# Editing a minibinder against gamma-glutamylaminecyclotransferase

The target was gamma-glutamylaminecyclotransferase.

Target sequence: MALVFVYGTLKRGQPNHKVLLDSANGSAAFRGRGRTAEPFPLVIAGEHNIPWLLHLPGRGHRVAGEIYRVDEQMLRFLDDFEGCPHMYQRTVVPVEVLTWEGEGSPGDRVQCFVYSTATSPPEWAHLPHHESYDAEGPHGLRYNPRENR

Starting binder sequence: DKLFEKMVKVLKELLKERGYKADEYNKKQLAFMIFINKSFYLKEFKKRGFSGEEFEKFYKELKQ

The two are predicted to dock like this:
């Protein structure tokens, strides 16, 4: 079992959350909400308006997201779903807990896998940096689902 | 590999036409750009006389 921090389309209420709920992909259990302990740029970029966490620690904001406990099957599925290692890379980052359903307390730091990219165009680091992602948020950049590509 | 380098040059030109400073991109960044818009780049390479098989081989080499 591993902890995964999700900040984009995999969050509850976002376009791809359903893949975490599909038992054919493995198991995932919601554990809490948190923010990255260090700032990262979270940008919406490309022709599909995908939310990207850029692997540039110290820039942008402490990004808000959700923490899930996943089994090995789900972790392998997510690696493939996130196009690792070419699109995203999975790394371990400290996440500060804001709300927690597990053994921790708010304010604790937990080590989570996160999917970020170091291979994106450098130009993307100059796009607006978001603290959190909502596909229907005020940025007006509509996510283009995988089904339509 | 002369074909690979030719295809790198084509890809960099396509990226520059789209506003990217692609001359400085490494192989991983080039692979990333194909991945996020693969059908577009496949189509552009076919317009320039490359086969789908040549494109898939090129893409695999970029990812290595």
């Amino acid at each position: 079992m591993a902890l995964v921090f999700v900040y984009g389309t995999l969050k509850r209420g976002q376009p791809n959350h359903k893949v975490l709920l599909d038992s054919a992909n493995g198991s995932a259990a919601f554990r809490g909400r948190g923010r990255t302990a260090e700032p990262f740029p979270l940008v919406i970029a490309g022709e599909h308006n995908i939310p990207w966490l850029l692997h540039l620690p110290g820039r942008g904001h402490r990004v808000a997201g959700e923490i899930y406990r996943v089994d090995e099957q789900m972790l392998r599925f997510l690696d493939d779903f996130e196009g690792c290692p070419h699109m995203y890379q999975r790394t371990v980052v400290p996440v500060e807990v804001l709300t927690w359903e597990g053994e921790g307390s708010p304010g604790d730091r937990v080590q989570c896998f996160v999917y970020s990219t170091a291979t994106s165009p450098p130009e993307w680091a100059h796009l607006p940096h978001h603290e959190s992602y909502d596909a229907e948020g005020p940025h007006g950049l509509r996510y283009n689902p995988r089904e339509n590509r | 590999d002369k074909l690979f380098e030719k295809m790198v040059k084509v890809l960099k030109e396509l990226l520059k036409e789209r506003g990217y400073k692609a001359d400085e991109y490494n192989k991983k960044q080039l692979a990333f750009m194909i991945f996020i818009n693969k059908s577009f780049y496949l189509k552009e390479f076919k317009k320039r006389g490359f086969s789908g098989e040549e494109f898939e081989k090129f893409y695999k080499e970029l990812k290595q």

All structures and outcomes described here were computed by a model, and none was measured in an experiment.

## Lys21 to Asn

Binder Lys21, in a loop, was changed to Asn. Its backbone had been hydrogen-bonded to target Glu123.

The variant ranked about level with the starting design, which remained the running best. Asn21 kept the same bond, and binder Tyr20 gained a hydrogen bond to target Trp124. A contact made through the backbone can survive a side-chain swap, which probably explains the indifference.

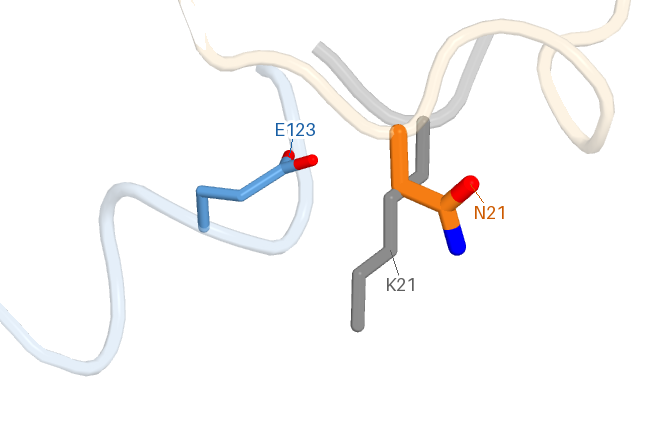
Lys21 to Asn beside target Glu123, with the old side chain in gray, the new one in orange and target residues in blue. In every panel, a dashed line is a polar contact in that particular model; the text goes by what most predictions agree on, which may be fewer bonds.

## Gly19 to His

In the same loop, binder Gly19, which only grazed target Glu123, became His.

The edit was predicted to be tolerated, without benefit, and was not kept. His19 formed no lasting contact with the target, so the added ring apparently had nothing to contribute.

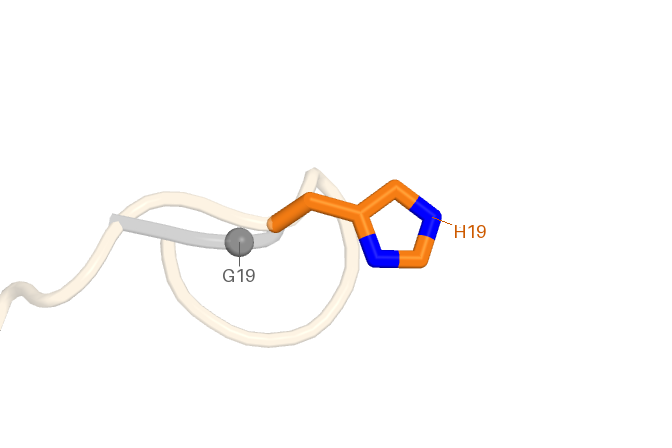
Gly19 to His, with no target residue near enough to be drawn.

## Gln29 to Val

Binder Gln29, in the second helix, rested against target Thr119 and was replaced with Val.

This variant outperformed the starting design in silico and became the running best. Val29 lightly brushed target Thr119, Ser120 and Pro121, while binder Tyr20 gained a hydrogen bond to target Trp124. That bond had also appeared with Asn21 without improving the rank. A likelier explanation is that a compact, nonpolar side chain sat more comfortably against this target loop than a long, polar one.

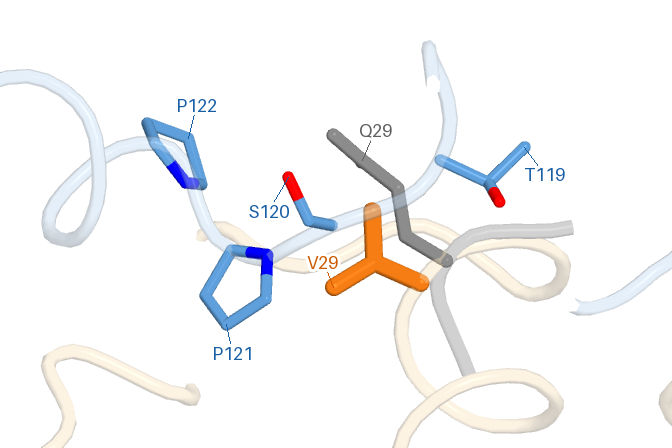
Gln29 to Val alongside target Thr119, Ser120, Pro121 and Pro122.

## Ile36 to Lys

On the Val29 design, binder Ile36 was changed to Lys. This second-helix residue had nestled against target Trp52, Met87 and Trp124.

The edit was predicted to be severely damaging and was dropped. The model could not place the variant on the target with confidence, so no new contacts could be assigned. Tryptophan and methionine present a greasy surface, and burying a charged amine there would presumably cost hydration while sacrificing the fit of Ile.

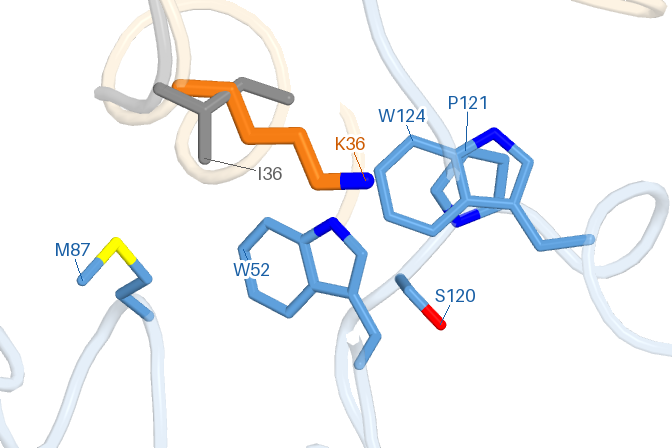
Ile36 to Lys, with the variant laid onto the earlier design's pose near target Trp52, Met87 and Trp124.

## Val29 to His

Binder Val29, in light contact with target Thr119, Ser120 and Pro121, was exchanged for His.

The variant ranked lower than the running best, and Val stayed. His29 leaned against target Pro122, while binder Tyr20 lost both its contact with target Pro121 and its hydrogen bond to Trp124. The larger, more polar ring may have shifted the binder against the target loop, consistent with Val also ranking above Gln.

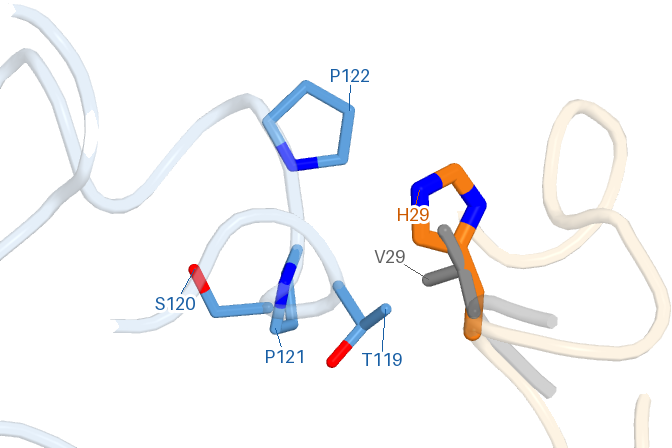
Val29 to His near target Thr119, Ser120, Pro121 and Pro122.

## Lys28 to Tyr

Binder Lys28, which lay against target Thr119 from the second helix, became Tyr.

Predicted binding was essentially unchanged, so Lys was retained. Tyr28 also met Thr119, and binder Val29 settled against target Ser120. Binder Tyr20 lost its contacts with target Pro121 and Trp124, and binder Ile36 lost touch with Trp124. Either an aliphatic stem or a ring seemed able to cover Thr119, though the contacts did not explain why the losses elsewhere went unpenalized.

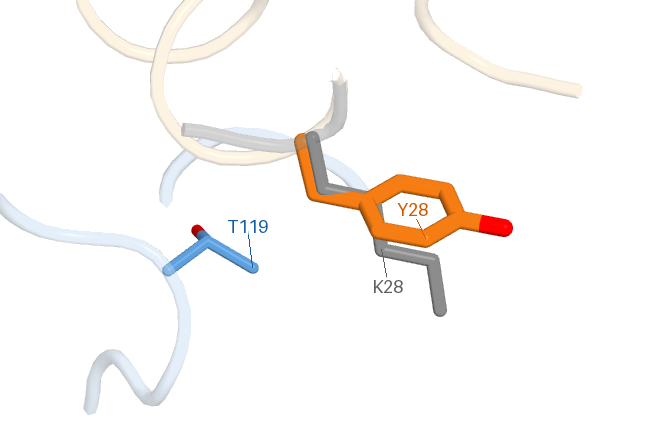
Lys28 to Tyr next to target Thr119.

## Lys63 to Leu

Near the end of the fourth helix, binder Lys63 touched target His86. It was replaced with Leu.

The edit was expected to enhance affinity, and the design carrying Val29 and Leu63 became the running best. Leu63 contacted the same histidine, with no changes elsewhere at the interface. Leu may cover the imidazole ring with less flexibility and no charge to accommodate, although the contacts alone did not account for the gain.

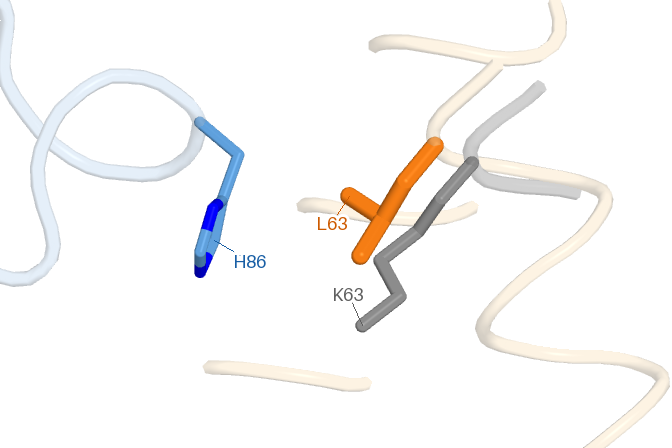
Lys63 to Leu beside target His86.

## Phe35 to Trp

Binder Phe35, in the second helix, sat against target Gly83 and Met87 and was enlarged to Trp.

The variant underperformed the running best in silico and was set aside. Trp35 kept those neighbors and also reached target Trp52 and Glu82, so broader contact did not mean a better design. The indole may have been too bulky to settle well beside Gly83, where the target surface is mostly backbone.

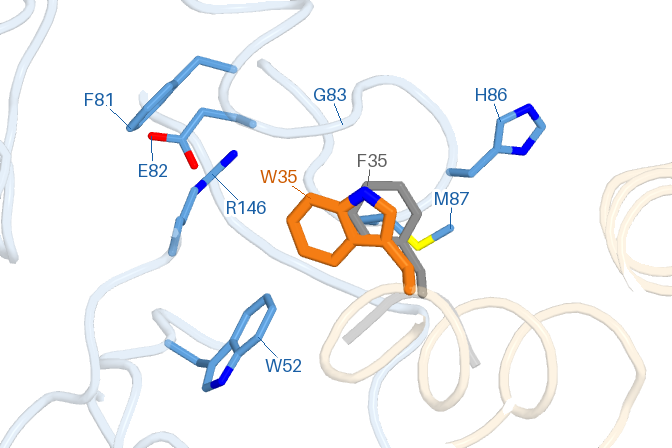
Phe35 to Trp among target residues including Trp52, Glu82, Gly83 and Met87.

## Phe35 to Ile

The same binder Phe35, with its contacts to target Gly83 and Met87, was next changed to Ile.

This edit was predicted to boost binding, and Ile35 joined Val29 and Leu63 in the running best. Ile35 gave up Gly83 and fitted against target His86 and Met87, while binder Phe32 gained contact with target Thr117. With Ile above Phe and Phe above Trp, the results suggested that a smaller hydrophobic side chain let the helix seat better.

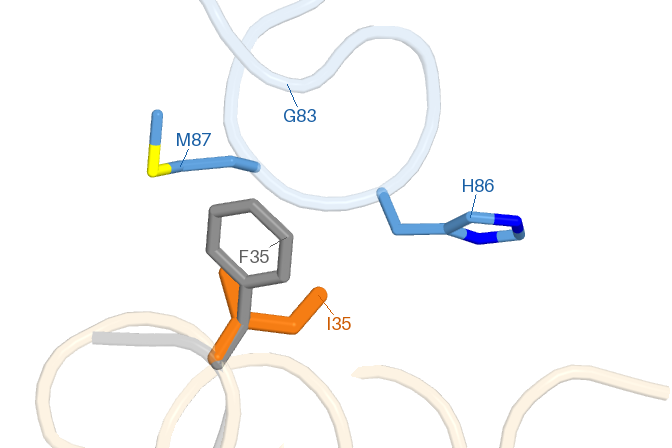
Phe35 to Ile near target Gly83, His86 and Met87.

## Tyr20 to Ile

In the running best, binder loop residue Tyr20 lay against target Pro121 and hydrogen-bonded to Trp124. It was changed to Ile.

The variant ranked lower and was not carried forward. Ile20 had no persistent partner on the target. Although binder Val29 gained contact with target Ser120, binder Arg18 no longer nestled against target Glu47, and binder Lys21 lost its backbone bond to target Glu123. Ile lacks the reach and hydroxyl of Tyr, and its introduction probably loosened the surrounding loop.

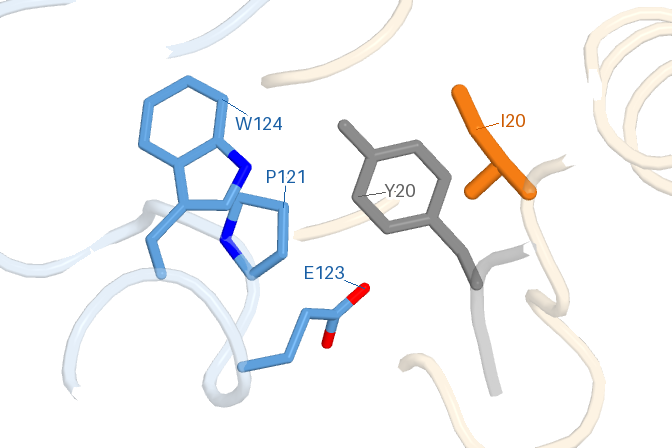
Tyr20 to Ile near target Pro121, Glu123 and Trp124.

## Tyr20 to Glu

Binder Tyr20, the partner of target Pro121 and Trp124, was then replaced with Glu.

The edit was expected to reduce affinity, so Tyr remained. Glu20 placed its negative charge close to target Glu123, and the contacts of binder Arg18, Lys21 and Val29 shifted just as they had with Ile20. Repulsion may have contributed, but the similar outcome with uncharged Ile pointed to the loss of Tyr as the shared cause.

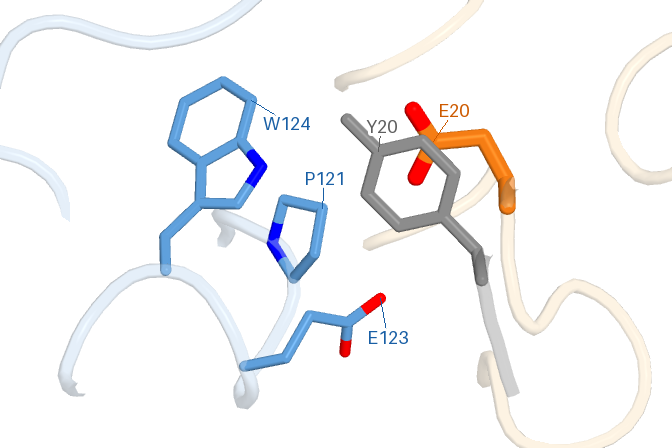
Tyr20 to Glu near target Pro121, Glu123 and Trp124.

## Tyr20 to Phe

Changing binder Tyr20 to Phe removed only the hydroxyl from the residue that met target Pro121 and Trp124.

This edit was predicted to diminish binding and was discarded. Phe20 lay against target Glu47 instead. Binder Lys21 and Val29 picked up contacts with target Glu123 and Ser120, respectively, while binder Ile36 lost target Trp124. A ring alone seemed insufficient, and the hydroxyl may help orient it. The hydrogen bond was unlikely to be the whole explanation, since the Tyr28 variant had lost it without ranking lower.

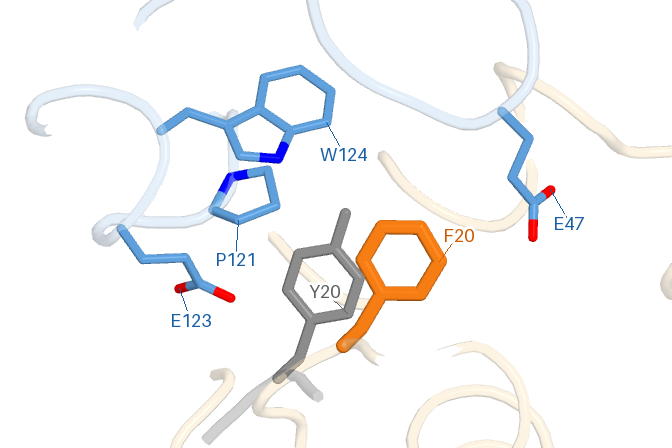
Tyr20 to Phe among target Glu47, Pro121, Glu123 and Trp124.

## Arg18 to Met

Binder Arg18, in the first helix, lay against target Glu47 and formed a salt bridge with it. It became Met.

The variant ranked on a par with the running best, which kept Arg. Met18 still touched Glu47 but could not pair with its charge, and binder Asn37 gained contact with target His48. The salt bridge apparently added little, as is common for ion pairs that compete with water.

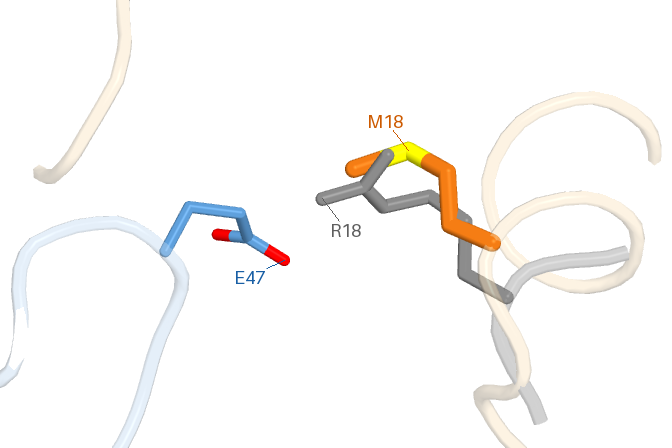
Arg18 to Met beside target Glu47.

## Ile36 to Arg

Binder Ile36, set against target Trp52, Met87 and Trp124, was replaced with Arg.

The edit was predicted to be damaging, and Ile was retained. Arg36 kept Met87 but left both tryptophans, hydrogen-bonding to the backbone of target Asp80 and Phe81 and approaching the like charge of target Arg146. Binder Val29 gained target Ser120, but binder Tyr20 lost its target contacts and Arg18 lost its close fit against target Glu47. As with Lys, a charged side chain seemed a poor substitute on this hydrophobic patch, even when it found polar partners nearby.

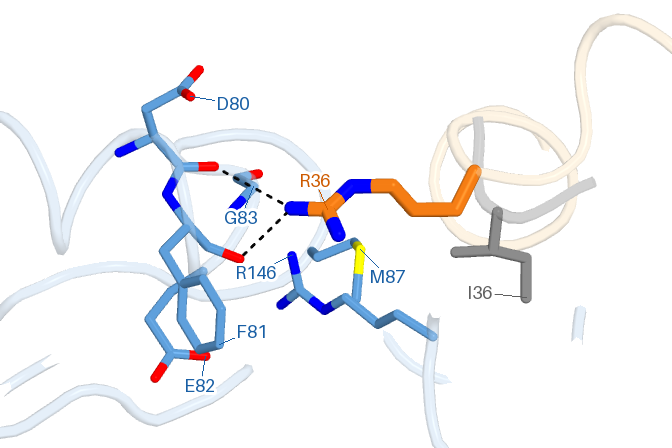
Ile36 to Arg, with the old binder laid onto the new pose near target Asp80, Phe81, Met87 and Arg146.

## Arg18 to Leu

Binder Arg18, the salt-bridge partner of target Glu47, was changed to Leu.

The edit was predicted to be neutral and was not adopted. Leu18 only skimmed Glu47. Binder Tyr20 now touched and hydrogen-bonded to that glutamate, and lay against target Trp124 rather than bonding to it. This rearrangement may have compensated, but together with Met18 the result suggested that position 18 did not need a positive charge.

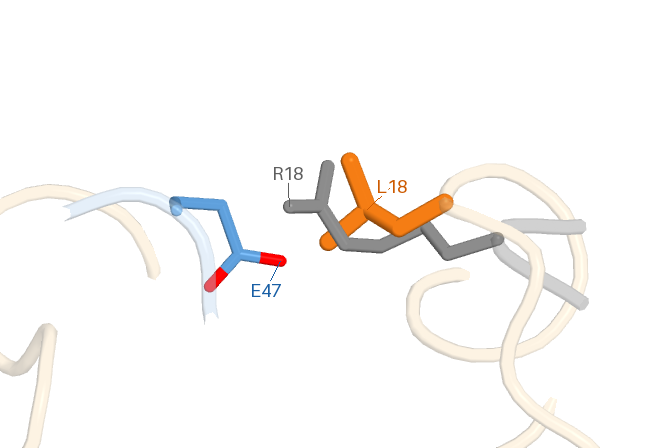
Arg18 to Leu beside target Glu47.

## Tyr25 to Phe

Binder loop residue Tyr25 rested on target Pro121, Pro122 and Glu123 and hydrogen-bonded to Glu123. It was changed to Phe.

In silico, the variant underperformed the running best, and Tyr stayed. Phe25 still covered both prolines but no longer engaged Glu123. Because only the hydroxyl had been removed, its hydrogen bond was the likely source of the difference.

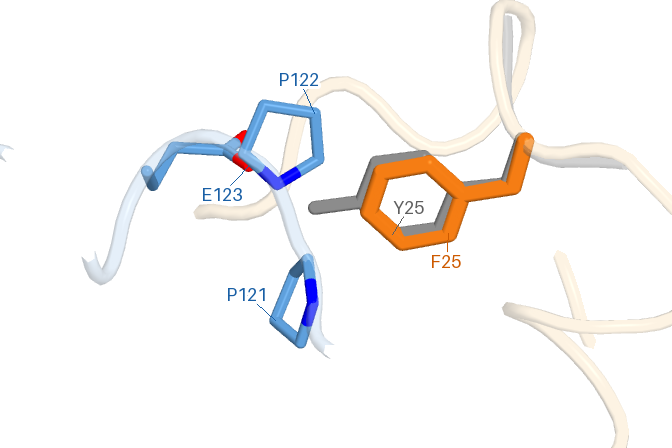
Tyr25 to Phe against target Pro121, Pro122 and Glu123.

## The overall best design and what the target favors

The overall best design combined Gln29 to Val, Lys63 to Leu and Phe35 to Ile. It ranked far higher than the starting design, and its interface was predicted with confidence.

Final binder sequence: DKLFEKMVKVLKELLKERGYKADEYNKKVLAFMIIINKSFYLKEFKKRGFSGEEFEKFYKELLQ

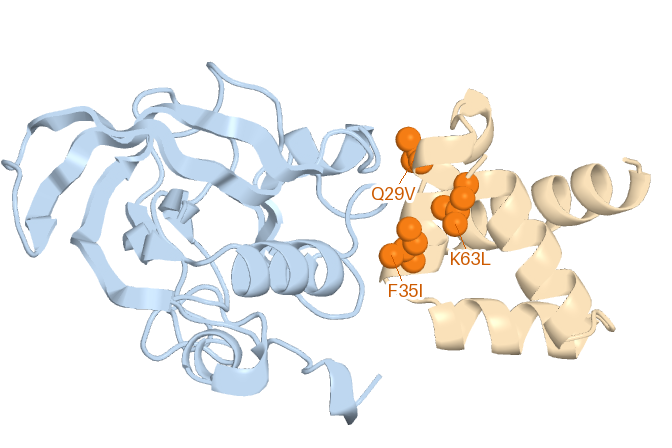
The whole final complex, with the target in pale blue, the binder in pale orange and side chains that differ from the start as orange spheres.

The predictions favored a hydrophobic center supplied by the binder's second helix, with Ile36 against target Trp52, Met87 and Trp124. Binder Phe32 spanned that patch and the target stretch from Thr117 to Pro121, and Met33 met Pro121, though neither was edited. Around them, modest aliphatic side chains were preferred: binder Val29 at target Pro121, Ile35 at His86 and Met87, and Leu63 at His86.

Beside target Pro121 to Trp124, the predictions favored tyrosines at binder positions 20 and 25, each offering both a ring and a hydroxyl. Binder positions 18, 19, 21 and 28 accepted the substitutions tried without clear gain or loss.

The edits to avoid, by these predictions, were a positive charge at binder position 36, extra bulk at 29 or 35, an acidic or aliphatic replacement at 20, and removal of the hydroxyl from Tyr20 or Tyr25.